# Antibody Fv swaps against a Faecousia DUF3343 protein

A proline in a short loop, between the end of a helix and the start of a strand, marked the site addressed on the DUF3343 domain-containing protein from Faecousia. Everything said here about structures and binding came from computational prediction, and none of it was measured.

Target sequence, possibly one domain of the protein: MSQICVTFRSITAAQNAARALERAGLPAQVLRTPRALQEQGCGYCVRAPAEPESIRQLLTAERIAFRRLYRRGADGAWQEAEP

Starting Fv: VH: DVQLQESGPSLVKPSQTLSLTCSVTGDSIRNRLWSWIRKFPGNRLEYMGYVLVGVPAFYNPSLKSRISITRDTSKNQYYLDLNSVTTEDTATYYCANVNLGYWGQGTLVTVSA VL: DIVLTQSPATLSVTPGNSVSLSCRASQSISNFLHWYQQKSHESPRLLIKAASTLQSGIPSRFSGSGSGTDFTLSINSVETEDFGMYFCQQVYTNNRTFGGGTKLEIK

In silico complex, binder last:
Amino acid sequence: MSQICVTFRSITAAQNAARALERAGLPAQVLRTPRALQEQGCGYCVRAPAEPESIRQLLTAERIAFRRLYRRGADGAWQEAEP
Amino acid sequence: DVQLQESGPSLVKPSQTLSLTCSVTGDSIRNRLWSWIRKFPGNRLEYMGYVLVGVPAFYNPSLKSRISITRDTSKNQYYLDLNSVTTEDTATYYCANVNLGYWGQGTLVTVSA
Amino acid sequence: DIVLTQSPATLSVTPGNSVSLSCRASQSISNFLHWYQQKSHESPRLLIKAASTLQSGIPSRFSGSGSGTDFTLSINSVETEDFGMYFCQQVYTNNRTFGGGTKLEIK
């Protein structure tokens, strides 16, 4: 089981992604990107309880681009998921 | 207009496998999370598991490898198999997408000698 | 697994009065909690998504609040069609567990 964080440049992009995940039946929450993960221009993320590959497939099916995808590690830190 | 319909036997003997089908109309099952849930006598709901693209099916640990959930996108159906049933598996079984509020009508399965 | 404890187990109310139903999670689940109504011989009906989002077609007398571990479903001016079972469900983890339910019955 895994929490993921998908980052976006705007709240509108994050909201579009969250709606796409919700249409698939995945709960999703739009939040400000955790400070440890913030990079230039990517202040919003979508949190969801899913595996990275499911997120990639669902967003790709809806033609939604994202910046980065992080998985929560066992130590509670975020680690970027492999492409 | 999405509709879910459970089908399968209403009576199963102990030690047999309970097999149910969920038929979905009005939408494709591809790229959505599909669950099985059951309600025991006494109004207790138990989440059984789900299927979703990109990962193996998830199963409630309490079912201890007795459960299998699979799907066939060409038939727009997904399935429940519960092995080695006992009378304690008597319940109403629902197929659902819980986050979207889509539920089938439920099918009562009685496990009895 | 995340355990959801609903209280009270049974709540008797005279129609027209207001009630609150409690759901407590064994760990923080943010706002990933759903509320359902289930009447006899019916499928569960989703009332509230994500702790507080009222679903389309659900009367405005229903509302949800809370986050983290403590959640409340409120029904203002209970109507006769509101009697039945109420369940909370967490959707924070893969094992999307339900609470034990609260039976709302006529006093």

Binder residues carry HC (heavy chain) or LC (light chain) and are numbered sequentially along each chain. Untagged residues belong to the target.

In the starting model, that proline, Pro27, lay against LC Phe32, LC Val91 and HC Asn99. The heavy chain also reached the helices bearing Ala24 and Leu58, while LC Lys49 formed a salt bridge with Glu22. Each mutant was built on, and compared with, the current lead, meaning the best design up to that point.

## LC S30Q and LC Y92Q

Compared with the starting Fv, LC S30Q with LC Y92Q produced looser predicted binding. LC Gln30 hydrogen-bonded to Arg47, whereas the serine had bonded to Gln29. LC Gln92 rested on Met1, giving up the tyrosine's packing and backbone hydrogen bond with Gln3. A flexible amide may have been a poor substitute for the broad ring, and both swaps were dropped.

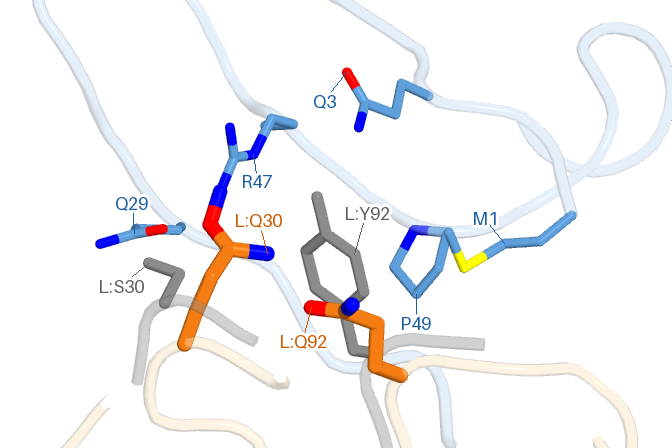
LC Y92Q and LC S30Q, with old side chains gray, new ones orange, and target Met1, Gln3, Gln29, Arg47 and Pro49 blue. Each close-up shows one of several predicted models, with close polar atoms joined by dashes; a bond that most other predictions lack is treated as absent in the text.

## HC V53A and LC T93F

HC V53A with LC T93F probably made no real difference to modelled affinity. HC Val53 had touched Gln57 and Leu58 and made a backbone hydrogen bond to Ser54; alanine only grazed Gln57. HC Leu52 picked up Gln57 and Leu58, perhaps compensating. LC Phe93 met Met1 as threonine had. The starting Fv remained the current lead.

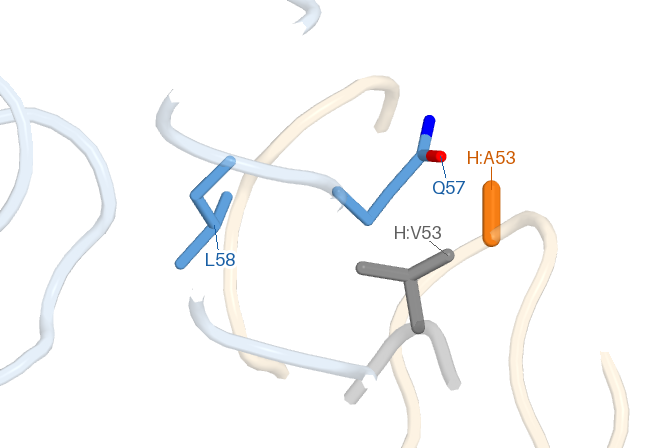
HC V53A beside target Gln57 and Leu58.

## HC R32K and HC G54K

The mutant carrying HC R32K and HC G54K gave a predicted affinity gain. HC Lys32 stayed against Ala24 but lacked the arginine's hydrogen bond to the Arg23 backbone. HC Gly54 had only skimmed the target, whereas lysine made a backbone hydrogen bond to Gln57. That bond, or added positive charge near Glu53, may have helped. Both swaps were carried forward.

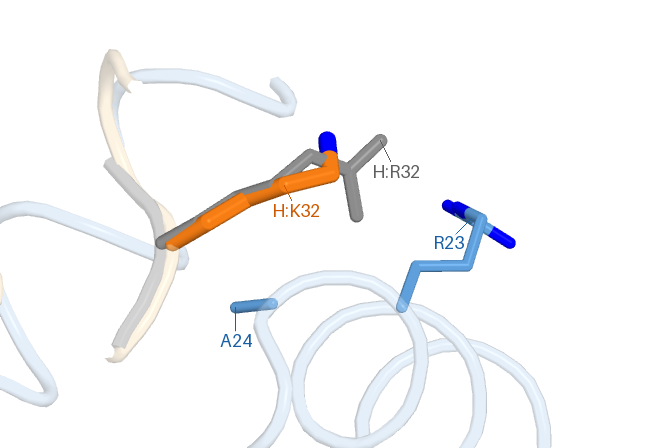
HC R32K beside target Arg23 and Ala24.

## HC N99D and LC R96Y

In the predictions, HC N99D with LC R96Y appeared to compromise binding severely. HC Asn99 had hydrogen-bonded to Glu22. Aspartate still lay on Gly25 and Pro27 but put a negative charge beside that glutamate. LC Tyr96 leaned on Pro49 without the arginine's hydrogen bond to its backbone. Repulsion and lost bonds plausibly added up, and neither swap was kept.

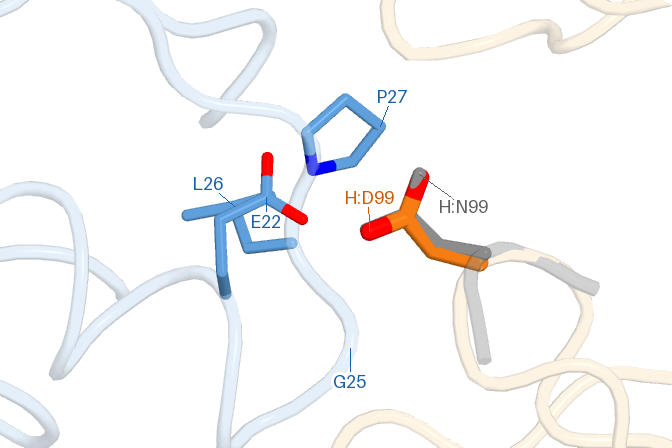
HC N99D with target Glu22, Gly25, Leu26 and Pro27.

## LC S30D and LC N94E

With LC S30D and LC N94E, the Fv was predicted to bind more tightly than the current lead. LC Asp30 exchanged the serine's Gln29 hydrogen bond for a salt bridge with Arg47, and LC Asn31 took over Gln29. LC Glu94 touched Ala50 instead of Met1, and the asparagine's hydrogen bond to Glu51 gave way to a close approach of like charges. The salt bridge possibly outweighed that cost. Both swaps joined the current lead.

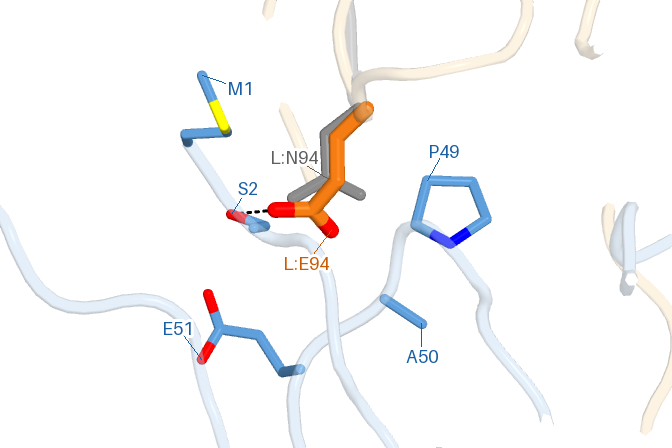
LC N94E among target Met1, Ser2, Pro49, Ala50 and Glu51.

## LC Y92N and LC T93V

The LC Y92N and LC T93V swaps reduced computed affinity. LC Tyr92 had lain against Gln3 and hydrogen-bonded to both Gln3 and Arg47; the shorter asparagine hardly reached either. LC position 93 was marginal as threonine or valine, so losing the tyrosine seemed the likelier cause. The pair was discarded.

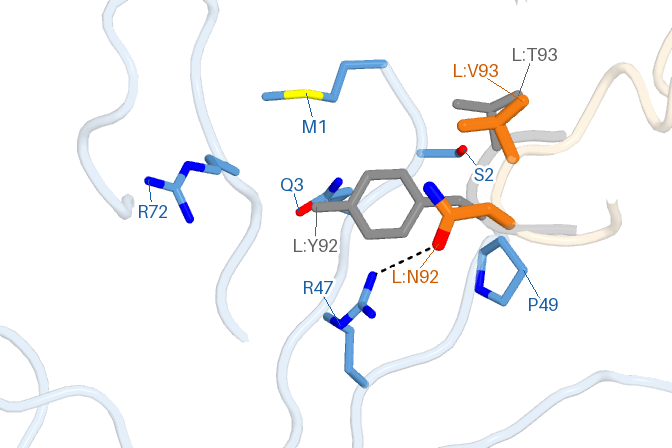
LC Y92N and LC T93V near target Met1, Gln3, Arg47 and Pro49.

## HC K32E and HC V53L

Relative to the current lead, HC K32E with HC V53L loosened modelled binding. Both positions kept their partners: Ala24 for HC Glu32, and Ser54, Gln57 and Leu58 for HC Leu53. Nearby, however, HC Asn31 left Leu58 and HC Lys54 lost its bond to Gln57. The charge reversal or the longer leucine may have displaced these loops. Neither was retained.

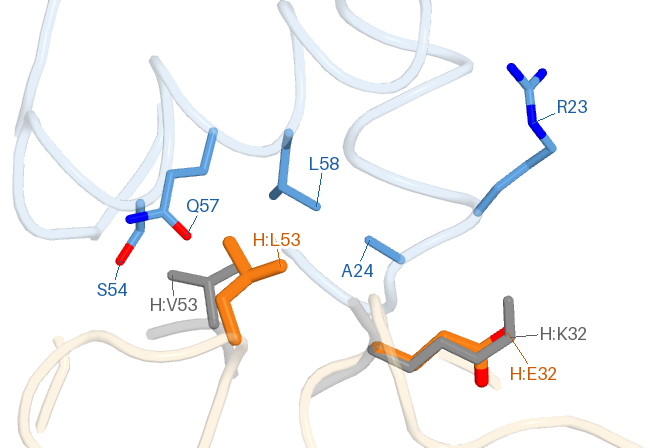
HC V53L and HC K32E with target Arg23, Ala24, Ser54, Gln57 and Leu58.

## HC L100Q and LC F32I

The predicted result of HC L100Q with LC F32I was a probable loss in affinity. HC Gln100 traded the leucine's Gly25 contact for a hydrogen bond to the Glu22 backbone. LC Ile32 held Pro27 and Gln29 but no longer reached Arg47, suggesting that a branched chain covered this surface less well than a flat ring. The current lead stood.

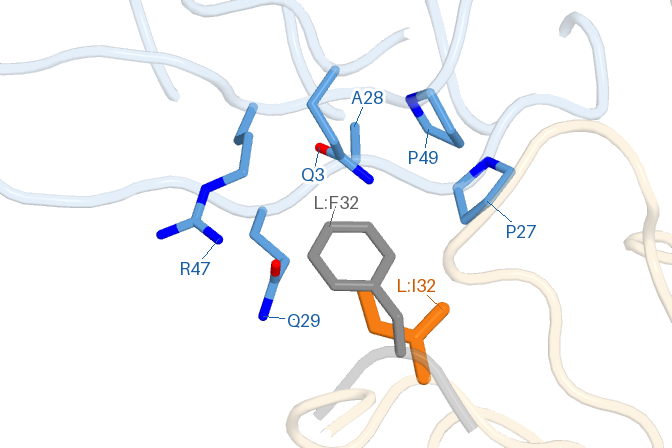
LC F32I facing target Pro27, Gln29, Arg47 and Pro49.

## HC V98S and LC L33F

The HC V98S and LC L33F mutant showed a gain in predicted affinity. Neither position had a lasting target contact before or after, so direct contacts did not explain it. Elsewhere, HC Asn97 gained a hydrogen bond to the Ala24 backbone, LC Phe32 reached Pro49, and LC Asn31 switched to a backbone hydrogen bond with Gln29. The swaps may have adjusted how the loops sat. Both were carried forward.

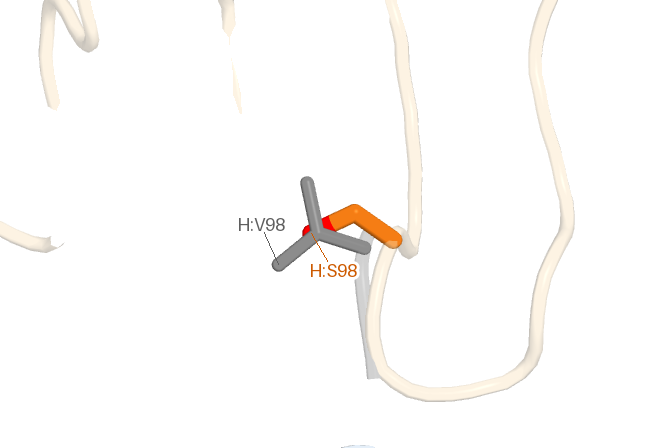
HC V98S, with no target residue near enough to draw.

## HC L33F and LC D30E

As modelled, HC L33F with LC D30E appeared neutral. HC Phe33 preserved the main-chain hydrogen bond with Ala24 and the Leu26 contact, and lay against Ala24 and Leu58 instead of Gly25. LC Glu30 kept the Arg47 salt bridge. Gains and losses nearby may have cancelled while these polar links held. The current lead was unchanged.

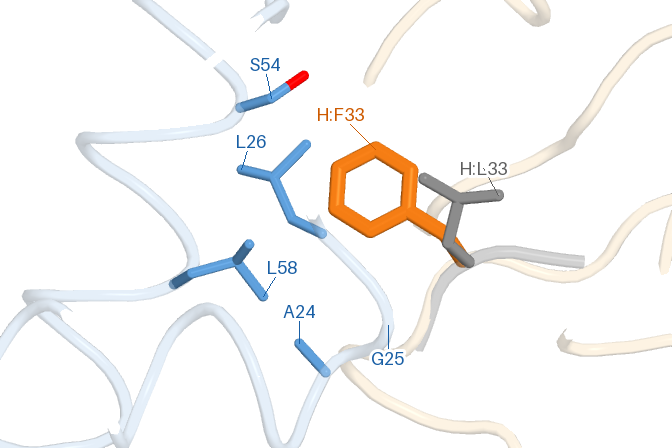
HC L33F among target Ala24, Gly25, Leu26, Ser54 and Leu58.

## HC K54L and LC F32A

With HC K54L and LC F32A, the Fv was expected to bind far more loosely. LC Phe32 had spanned Pro27, Gln29, Arg47, Ala48 and Pro49; alanine held none of them. HC Leu54 touched Gln57 but lost the backbone hydrogen bond. Removing the ring probably left a broad patch uncovered, though the two effects were not separated. Both swaps were rejected.

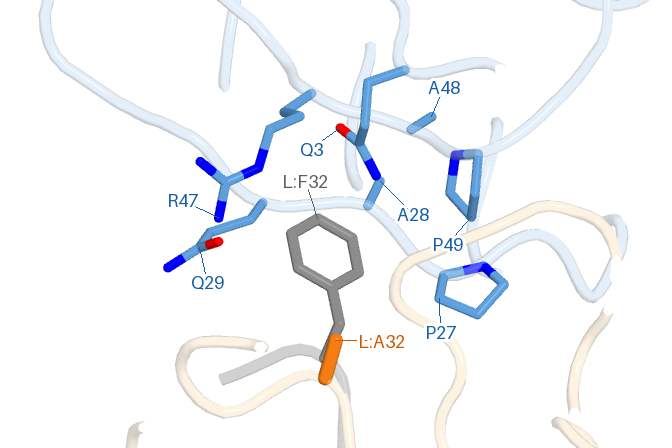
LC F32A opposite target Pro27, Gln29, Arg47, Ala48 and Pro49.

## HC V55T and HC N99G

The HC V55T and HC N99G swaps were neutral for predicted affinity. HC Thr55 kept the valine's Glu53 contact and added a hydrogen bond to Ser54. HC Gly99 gave up the Glu22 bond and Pro27 contact, while HC Leu100 gained Arg23. Either the changes balanced or the asparagine contributed little. Neither swap was adopted.

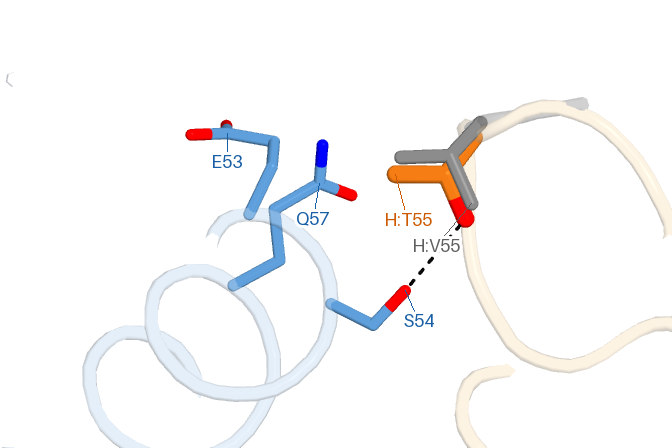
HC V55T beside target Glu53, Ser54 and Gln57.

## HC K32R and LC N31Y

HC K32R with LC N31Y produced computed binding equivalent to the current lead's. In that lead, HC Lys32 had acquired a hydrogen bond to the Arg23 backbone; arginine kept only the Ala24 contact. LC Tyr31 retained the backbone hydrogen bond to Gln29, a link that need not depend on the side chain. The pair was not taken up.

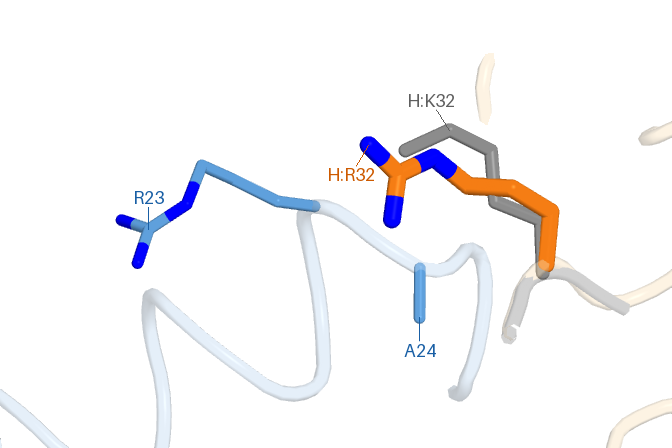
HC K32R next to target Arg23 and Ala24.

## LC F32L and LC Y92K

For LC F32L with LC Y92K, the prediction was a probable large loss in affinity. The complex could not be modelled reliably, so no new contacts could be assigned. The swaps removed the rings that had covered the surface around Pro27, Pro49 and Gln3, and lysine may also have been unwelcome near Arg47. The current lead stayed.

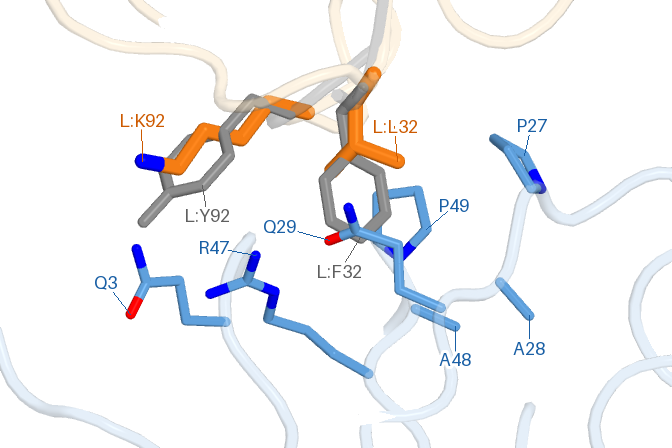
LC F32L and LC Y92K with target Gln3, Pro27, Gln29, Arg47 and Pro49.

## LC F32P and LC Y92A

The LC F32P and LC Y92A mutant gave a large predicted affinity loss. LC Pro32 retained only Pro27, and LC Ala92 merely brushed Gln3 and Pro49, without the tyrosine's hydrogen bonds. Heavy-chain contacts with Arg23 and Gly25 were also lost, suggesting that the rings had helped seat the whole Fv. Both swaps were dropped.

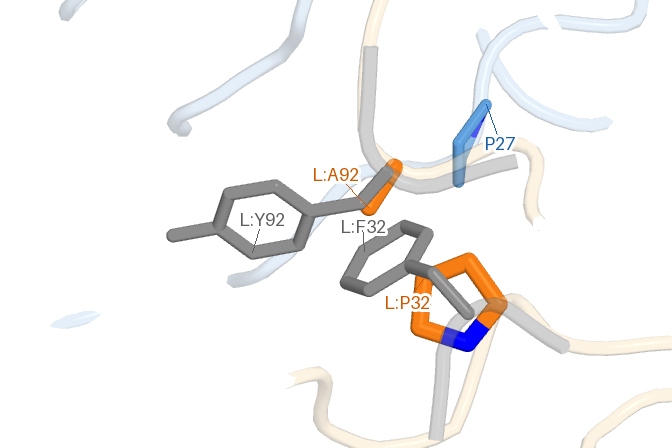
LC F32P and LC Y92A near target Pro27, with the old binder overlaid on the new pose.

## HC K32V and LC D30Y

By computation, HC K32V with LC D30Y appeared to weaken binding. HC Val32 lost the bond to the Arg23 backbone and scarcely met Ala24. LC Tyr30 lay against target Leu31 in place of the Arg47 salt bridge. That packing apparently did not repay the lost polar links, which included the HC Asn97 bond to Ala24. Neither swap was kept.

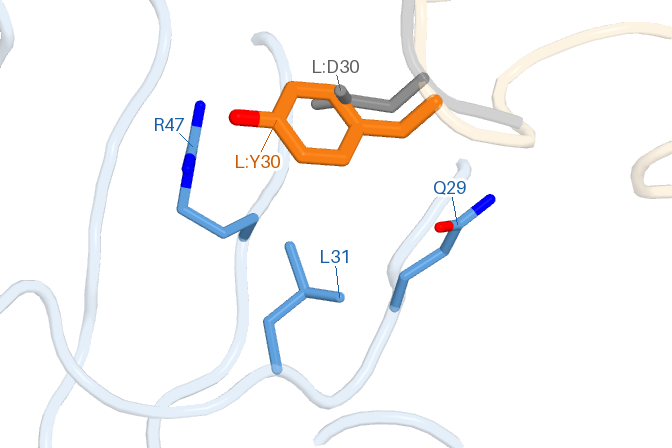
LC D30Y near target Gln29, Leu31 and Arg47.

## HC L33V and LC F32Q

With HC L33V and LC F32Q, the Fv was modelled as binding more loosely. HC Val33 reproduced the leucine's contacts, although HC Val53 slipped off Ser54 and Gln57. LC Gln32 kept only Gln29 from the ring's footprint, making it the likelier culprit. The pair was set aside.

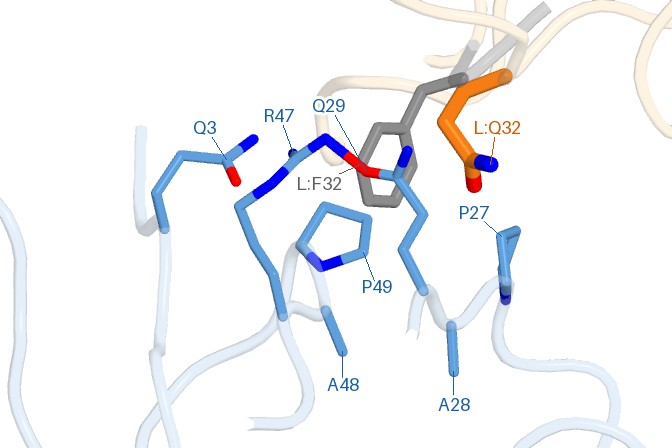
LC F32Q facing target Pro27, Gln29, Arg47, Ala48 and Pro49.

## The resulting Fv

The best design carried HC R32K, G54K and V98S with LC S30D, L33F and N94E. Its predicted binding was far better than the starting Fv's, and its interface was modelled with confidence.

Final sequence: VH: DVQLQESGPSLVKPSQTLSLTCSVTGDSIRNKLWSWIRKFPGNRLEYMGYVLVKVPAFYNPSLKSRISITRDTSKNQYYLDLNSVTTEDTATYYCANSNLGYWGQGTLVTVSA VL: DIVLTQSPATLSVTPGNSVSLSCRASQSIDNFFHWYQQKSHESPRLLIKAASTLQSGIPSRFSGSGSGTDFTLSINSVETEDFGMYFCQQVYTENRTFGGGTKLEIK

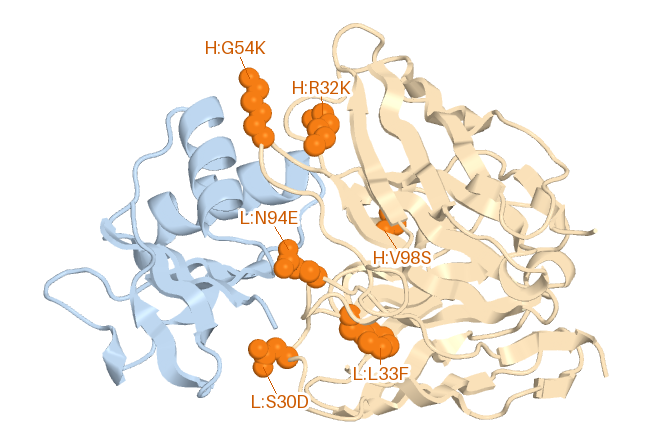
The whole final complex, with the target pale blue, the binder pale orange and side chains that differ from the start as orange spheres.

## What the predictions favored

Swaps always came in pairs, so preferences at single positions remained inferences. Most consistently, the predictions favored two light-chain aromatics: LC Phe32 across Pro27, Gln29 and the stretch from Arg47 to Pro49, and LC Tyr92 against Gln3 with a hydrogen bond to Arg47. Every mutant replacing either fared worse. They also favored an acid at LC position 30 to pair with Arg47, with aspartate and glutamate both serving.

On the heavy chain, the favored designs engaged the target backbone at Arg23 and Ala24, with lysine or arginine at HC position 32 and leucine or phenylalanine at HC position 33. HC Leu52 and HC Val53 supplied nonpolar cover for Leu58, and HC Lys54 bonded to Gln57. The best design also kept LC Lys49 against Glu22 and LC Arg96 at the Pro49 backbone, with HC Ser98 and LC Phe33 possibly supporting the loops indirectly.

The predictions argued against mutants that put an acid at HC position 99 beside Glu22, removed the positive charge at HC position 32, gave up the Arg47 salt bridge or, above all, replaced the rings at LC positions 32 and 92 with nonaromatic side chains.